# Mutating a helical minibinder against a Prevotellaceae mobilisation protein

The binder covers a long, mostly helical surface of the target, a bacterial mobilisation domain-containing protein from Prevotellaceae. Leucine, isoleucine, methionine and phenylalanine side chains run along this surface, interspersed with polar and charged ones. The minibinder has 63 residues and lays two helices against it.

Target sequence: MKEDRRTNRINLHLNNREMELFKAKAKNYRQMSAMIREAVAQFDDIGTVKRIESLNNLADLITNFNHEISKQGGNLNQITKRANELIYQSELNETYYKEVFLPQILLLQKTMKEIKKQQADIFKKLLNI

Starting binder sequence: MKKYLLALLDEGWAKVEQSVYSGEGEEPIKIFTEMQELVLEYLKNPTEENFKKIIEKAKELFK

Folding the sequences together gives this model.
């Protein structure tokens, strides 16, 4: 406090309800002005910043969702085309299903489940707060 | 409003899941992605106009 002189003044008009709130928040501070300065220093729009971060995270998840689903859909299409070729040649076998088809389907299911959960968690916080 | 938007998102996911496994093209995924982005814009700026944009996109997804 001593190193920087406080030479500026603001006026703040409070109704009775607001004054009681300020008194309650200031009860553990040496002076109400100290509470106000600390509250402003911590305010930094933390609620707003966390909200923006969640919205940005959701935007990133949406972008990643679109890219990943497009990739897995494309891979599945290629795998399906190869399976049709093998059927035509009477060469489709259990190894192709176990080593090619099944891993790609399971990857798609896992990816969709994880992204759906992350998005649901974020939207529930943003919409239910 | 909050519960309505959550329900809309849940239904949109069901549509996308159906379209992916049924081999439908990328169109339902694109429309749902646009709907999600419009929900995000509404959360940033909750105006009636931004809400209506969500509804119009949802109609496109679910028709």
């Amino acid at each position: 406090m001593k190193e920087d002189r406080r030479t500026n003044r603001i006026n703040l008009h409070l109704n009775n309800r607001e004054m009681e709130l300020f008194k309650a928040k200031a009860k553990n501070y040496r002076q109400m002005s100290a509470m106000i300065r600390e509250a402003v220093a911590q305010f930094d729009d933390i609620g707003t910043v966390k909200r923006i971060e969640s919205l940005n995270n959701l935007a990133d998840l949406i972008t990643n969702f679109n890219h990943e689903i497009s990739k897995q859909g494309g891979n599945l299409n290629q795998i399906t085309k190869r399976a049709n070729e093998l059927i035509y040649q009477s060469e489709l076998n259990e190894t192709y299903y176990k080593e090619v088809f099944l891993p790609q389907i399971l990857l798609l299911q896992k990816t969709m489940k994880e992204i759906k959960k992350q998005q649901a968690d974020i939207f529930k916080k943003l919409l239910n707060i | 409003m909050k519960k309505y938007l959550l329900a809309l998102l849940d239904e949109g996911w069901a549509k996308v899941e159906q379209s992916v496994y049924s081999g439908e093209g990328e169109e339902p995924i694109k429309i749902f992605t646009e709907m999600q982005e419009l929900v995000l814009e509404y959360l940033k700026n909750p105006t009636e106009e931004n809400f209506k944009k969500i509804i119009e996109k949802a109609k496109e997804l679910f028709k």

All structures and binding outcomes here are computed predictions, not measurements. Each mutant is built on, and compared with, the working design, meaning the best sequence up to that point.

## E17A

Glu17, on the binder's first helix, lies against target Met112 and forms a salt bridge with target Lys116. Incorporating E17A is predicted to reduce affinity, so Glu17 stays. Alanine only grazes Met112 and cannot pair with the lysine. Binder Trp13 picks up a contact with Met112, but that apparently does not replace the glutamate's combined reach and charge.

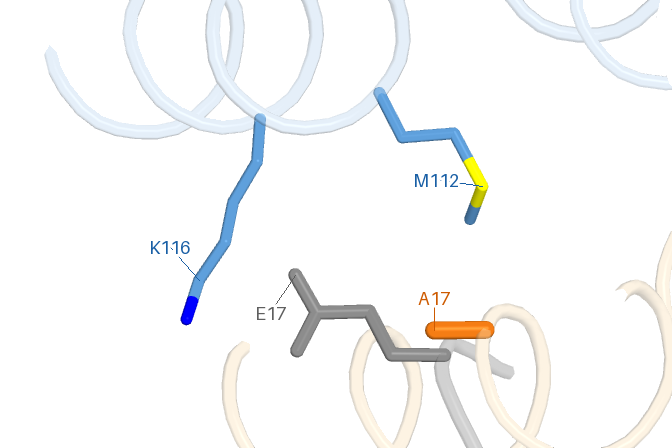
E17A beside target Met112 and Lys116, with the old side chain gray, the new one orange and target residues blue. Only one of the repeated predictions is pictured each time, with dashes for its possible hydrogen bonds; some don't hold up in repeat predictions, and the text doesn't count them.

## E26T

Glu26, on the binder's second helix, only brushes target Ser70. In the prediction, E26T appears to impair binding severely, and it is dropped. The mutant has no reliable placement on the target. So faint a contact hardly explains this, although a β-branched threonine may weaken the helix.

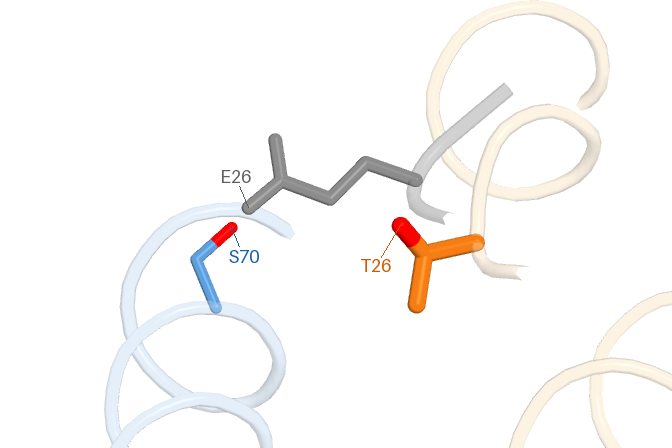
E26T near target Ser70, with the mutant laid onto the working design's pose.

## Q36M

Binder Gln36, midway along the second helix, touches target Ile62 and hydrogen-bonds to target Gln119. As a result of Q36M, predicted affinity is neither gained nor lost to any real extent, and Gln36 remains. Methionine rests against target Ile62, Phe65 and Gln119, and binder Ile29 and Phe32 also reach Phe65. The added packing may offset the missing hydrogen bond.

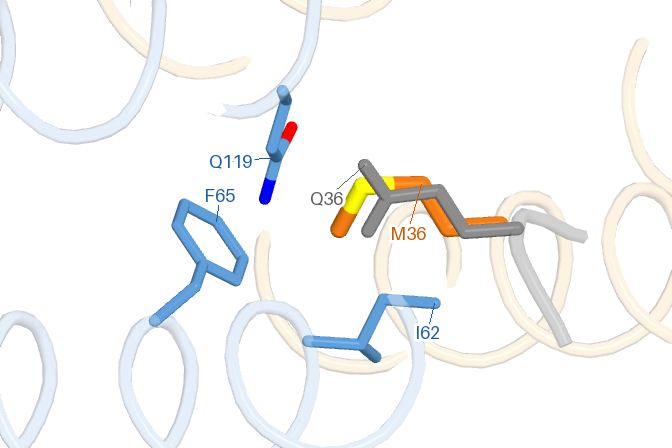
Q36M among target Ile62, Phe65 and Gln119.

## I29A

Ile29, early in the binder's second helix, sits against target Ile69. For the I29A mutant, modelled binding probably deteriorates, so the isoleucine is retained. Alanine leaves Ile69 and merely skims target Ser70, while binder Tyr21 loses target Met112. A methyl group seems too small to bridge the gap to the target here.

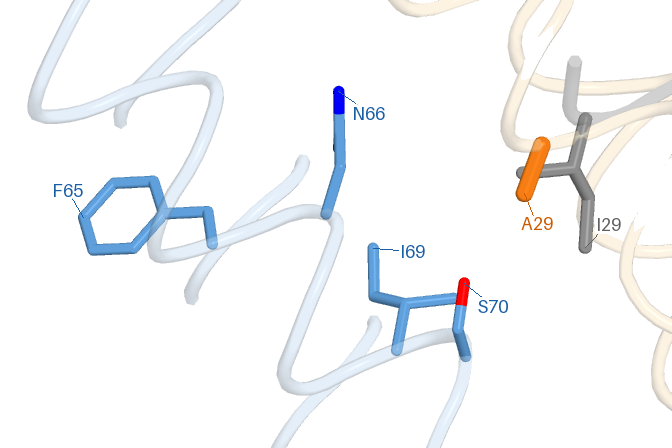
I29A with target Phe65, Asn66, Ile69 and Ser70.

## L43P

Binder Leu43, late in the second helix, contacts target Leu55, Leu126 and Leu127, and its backbone hydrogen-bonds to target Arg51. Now, when it comes to L43P, predicted binding stays about where it was, and the working design is unchanged. Proline holds only Leu126, and the salt bridge from binder Glu17 to target Lys116 also goes. Binder Leu40 now reaches Leu126, which may compensate, and a proline may do limited harm this late in the helix.

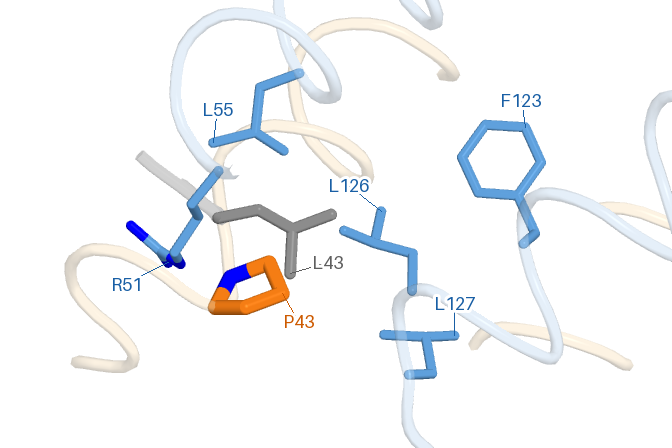
L43P with target Arg51, Leu55, Phe123, Leu126 and Leu127.

## L40N

Binder Leu40, a turn earlier, rests on target Ala59. Incorporating L40N is expected to reduce affinity, and the mutation is discarded. No dependable bound arrangement emerges. With target Leu55 and Leu58 nearby, my reading is that the amide would give up water without finding good hydrogen-bond partners.

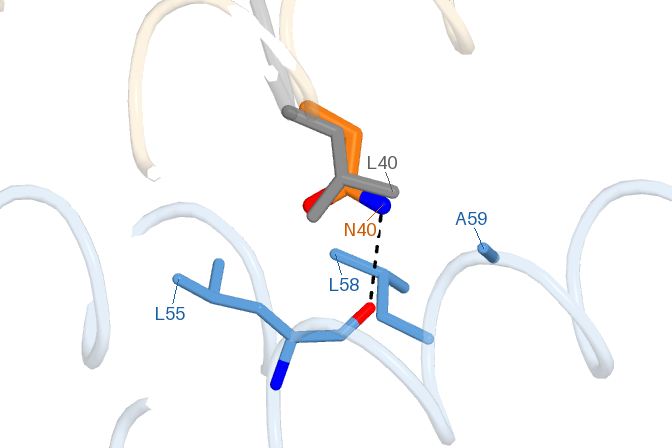
L40N near target Leu55, Leu58 and Ala59.

## Y21M

Tyr21, late in the binder's first helix, covers target Leu108, Gln109 and Met112. Y21M appears to have essentially no effect on computed binding, so Tyr21 stays. Methionine keeps Leu108 and Gln109 and trades Met112 for target Ile105. A flexible nonpolar chain seems to serve this patch about as well as a ring.

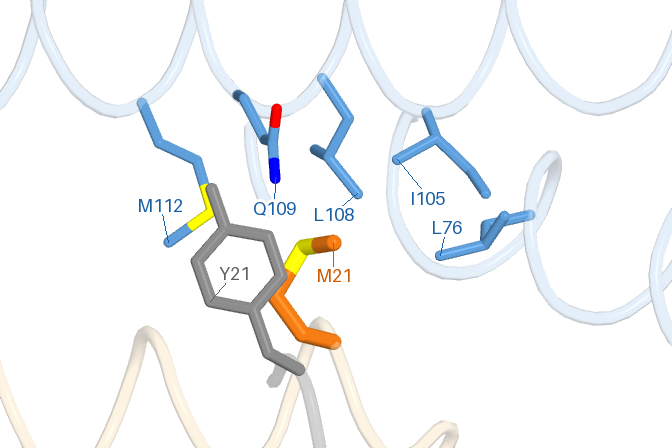
Y21M with target Leu76, Ile105, Leu108, Gln109 and Met112.

## L40E

This mutation puts a charge in place of binder Leu40, the residue lying on target Ala59. For the L40E mutant, predicted binding probably deteriorates, and leucine is kept. As with asparagine, the binder cannot be placed with confidence. Burying a carboxylate is costly, and both results suggest that this position needs a hydrophobic side chain.

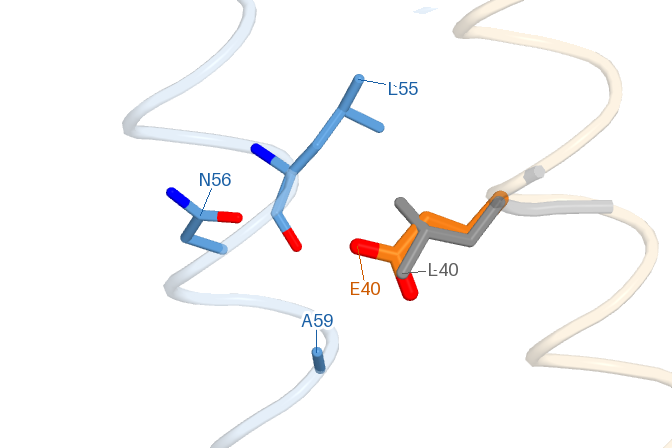
L40E near target Leu55, Asn56 and Ala59.

## E11L

Glu11, on the binder's first helix, makes no consistent contact with the target. When it comes to E11L, predicted binding gets much worse, so Glu11 remains. The mutant's position on the target is uncertain, and the contacts offer no explanation. An exposed leucine could conceivably favor a competing way of packing.

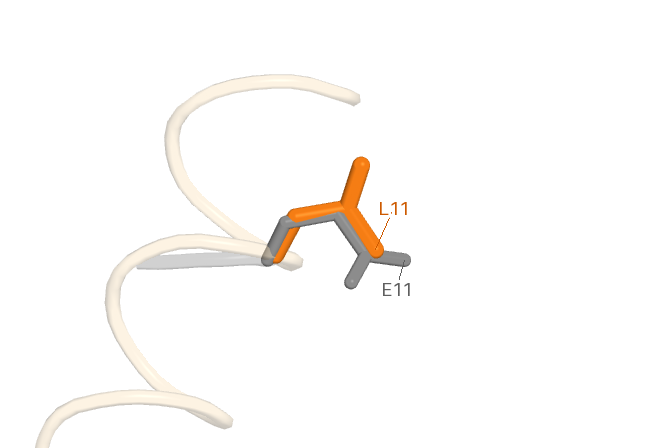
E11L laid onto the working design's pose, with no target residue close enough to draw.

## Q36E

Glutamate keeps the shape of binder Gln36, which touches target Ile62 and hydrogen-bonds to target Gln119, but adds a charge. Incorporating Q36E is not expected to alter affinity appreciably, and it is not adopted. The Ile62 contact survives, while the hydrogen bond and binder Glu17's salt bridge disappear. Binder Lys2 gains a hydrogen bond to the backbone of target Leu127. All three residues tried at position 36 reach Ile62, which may matter more than bonding to Gln119.

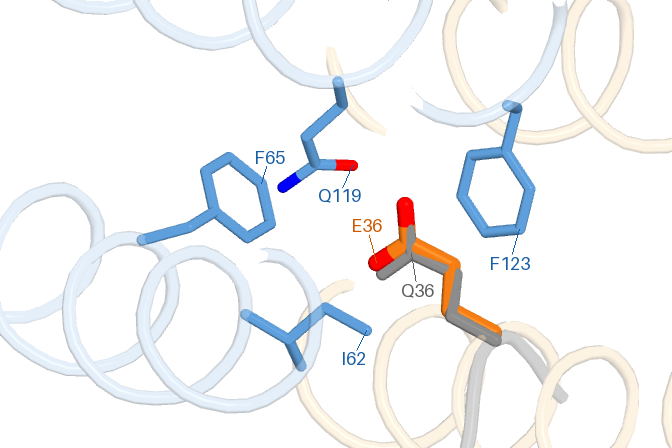
Q36E among target Ile62, Phe65, Gln119 and Phe123.

## E37L

Glu37, on the binder's second helix, has no lasting partner on the target. E37L appears to improve modelled binding, and this mutant becomes the working design. Leucine settles onto target Ala59, probably extending the hydrophobic patch around binder Leu40. The gain comes even though binder Leu6 loses target Phe123 and Leu127, and binder Leu43 also loses Leu127.

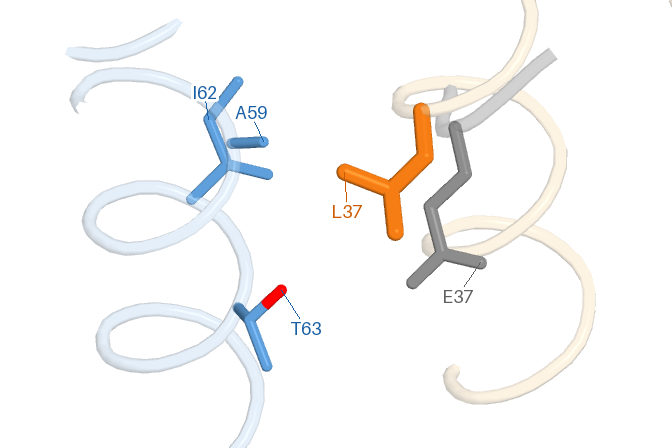
E37L beside target Ala59, Ile62 and Thr63.

## I29V

In the new working design, binder Ile29 touches target Asn66 and Ile69. As a result of I29V, computed affinity shows little gain or loss, so Ile29 stays. Valine keeps Asn66 but falls short of Ile69. Set beside the alanine result, this suggests that some branched bulk matters more than the Ile69 contact itself.

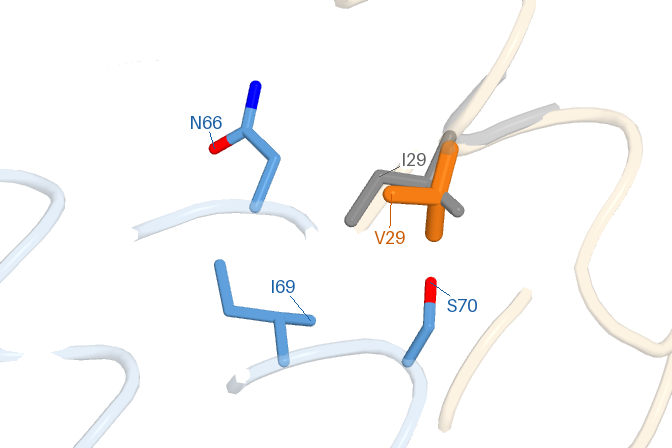
I29V with target Asn66, Ile69 and Ser70.

## T33L

Binder Thr33, on the second helix, hydrogen-bonds to target Asn66. For the T33L mutant, binding is predicted to deteriorate, and threonine is retained. Leucine touches target Ile62, Thr63 and Asn66 but cannot make the hydrogen bond. Binder Trp13 also loses target Gln119, and binder Glu17 loses target Met112. The larger side chain may both deprive Asn66 of a partner and nudge the binder out of position.

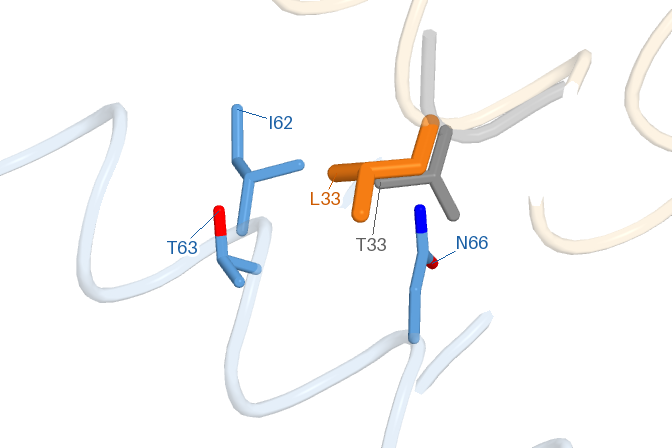
T33L against target Ile62, Thr63 and Asn66.

## L40F

Binder Leu40 now contacts target Leu58, Ala59 and Phe123. When it comes to L40F, predicted binding gets better, and the mutation joins E37L in the working design. The ring keeps those partners and adds target Leu55, Ile62 and Leu126, while binder Leu6 regains target Leu127. Phenylalanine seems to fill a hydrophobic pocket that leucine only partly occupies, which also fits the poor showing of asparagine and glutamate.

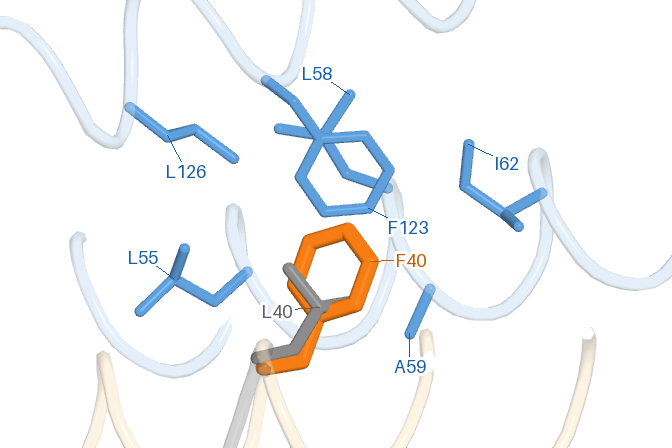
L40F among target Leu55, Leu58, Ala59, Ile62, Phe123 and Leu126.

## L5I and L6W

Early in the binder's first helix, Leu5 touches target Leu127, and Leu6 touches target Lys124 and Leu127. Incorporating L5I and L6W is predicted to boost affinity, and both are carried forward. Ile5 keeps the same partner, whereas Trp6 spreads across target Ala120, Phe123, Lys124, Leu127 and Ile129. Broader nonpolar coverage is a plausible reason, but the mutations arrive together, so neither can be credited alone.

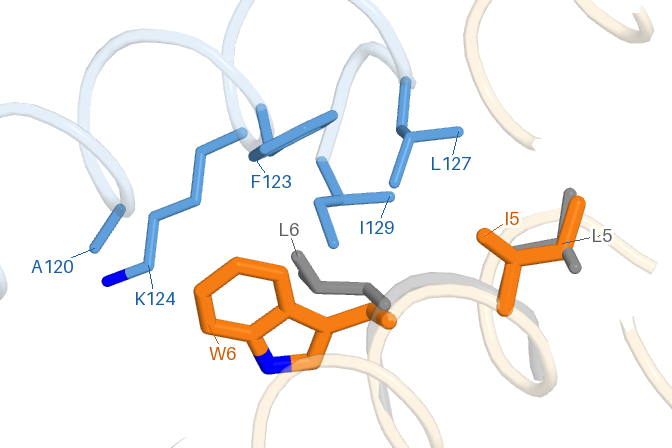
L5I and L6W with target Ala120, Phe123, Lys124, Leu127 and Ile129.

## I29V in the updated background

With Ile5, Trp6 and Phe40 in the binder, its Ile29 still lies against target Asn66 and Ile69. I29V appears to have little effect on predicted binding and is left out. Valine again holds only Asn66, supporting the idea that the extra carbon is dispensable.

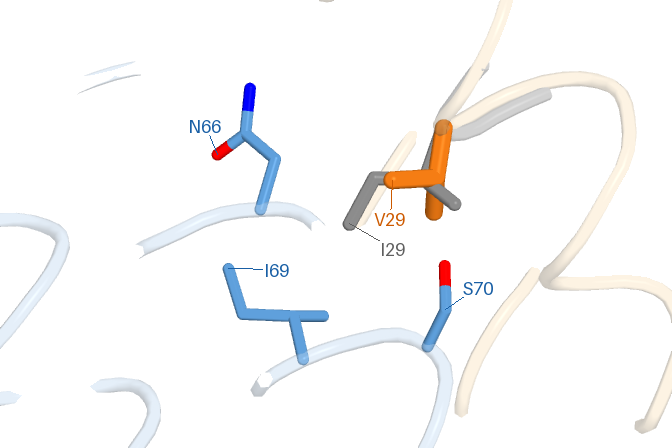
I29V beside target Asn66, Ile69 and Ser70.

## Y4K and L43V

Binder Tyr4, on the first helix, has no persistent target contact. Binder Leu43 touches target Leu55 and Leu126 and bonds through its backbone to target Arg51. As a result of Y4K and L43V, expected affinity is essentially neither gained nor lost, and the pair is set aside. Lys4 also stays clear of the target, Val43 preserves the leucine's contacts, and binder Ile29 adds target Ser70. The interface probably changes too little to matter.

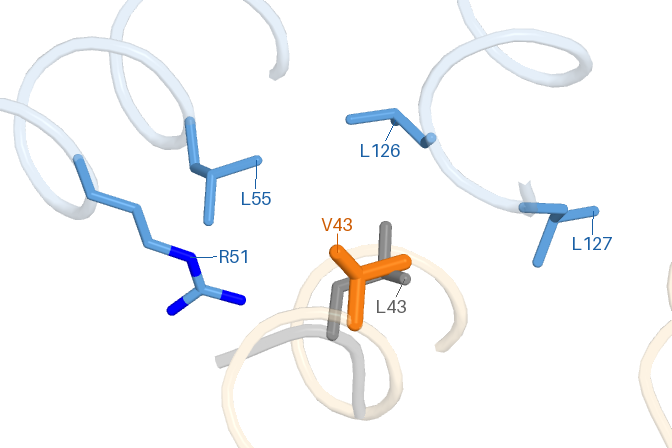
L43V with target Arg51, Leu55, Leu126 and Leu127.

## The design with L5I, L6W, E37L and L40F

The best design overall carries these four mutations. It is predicted to bind far better than the starting design, and its interface is modelled with confidence.

Final binder sequence: MKKYIWALLDEGWAKVEQSVYSGEGEEPIKIFTEMQLLVFEYLKNPTEENFKKIIEKAKELFK

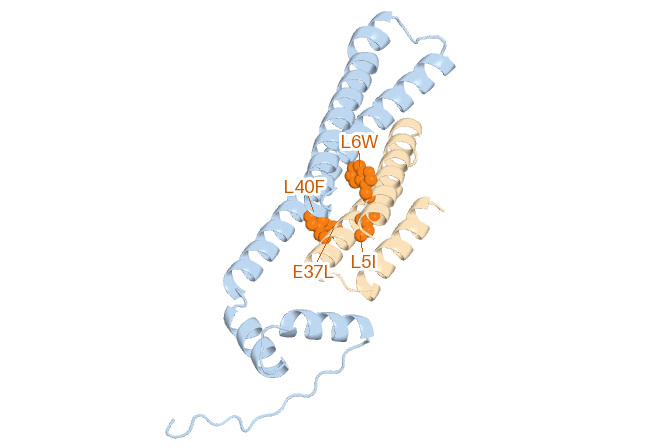
The whole final complex, with the target pale blue, the binder pale orange and side chains that differ from the start as orange spheres.

## What this target wants from a binder

The predictions favor generous hydrophobic coverage around target Ala59 and Phe123. On the binder, that means phenylalanine at 40, leucine at 37, and the pair Ile5 and Trp6 over target Leu127.

Farther along, they favor a mixed surface. Binder Thr33 and Glu26 hydrogen-bond to target Asn66 and Ser70 respectively, and position 29 suits isoleucine or valine. On the binder's first helix, Trp13 and Glu17 cover target Met112. Glutamate beats alanine at 17, although the final design lacks its salt bridge. Binder positions 21, 36 and 43 tolerate the replacements tried.

The changes to avoid, by these predictions, are polar or charged residues at binder position 40, alanine at 17 or 29, and leucine at 33. Binder Glu11 and Glu26 are also best kept: they have little or no target contact at the start, yet the mutations tried there bring the largest predicted losses.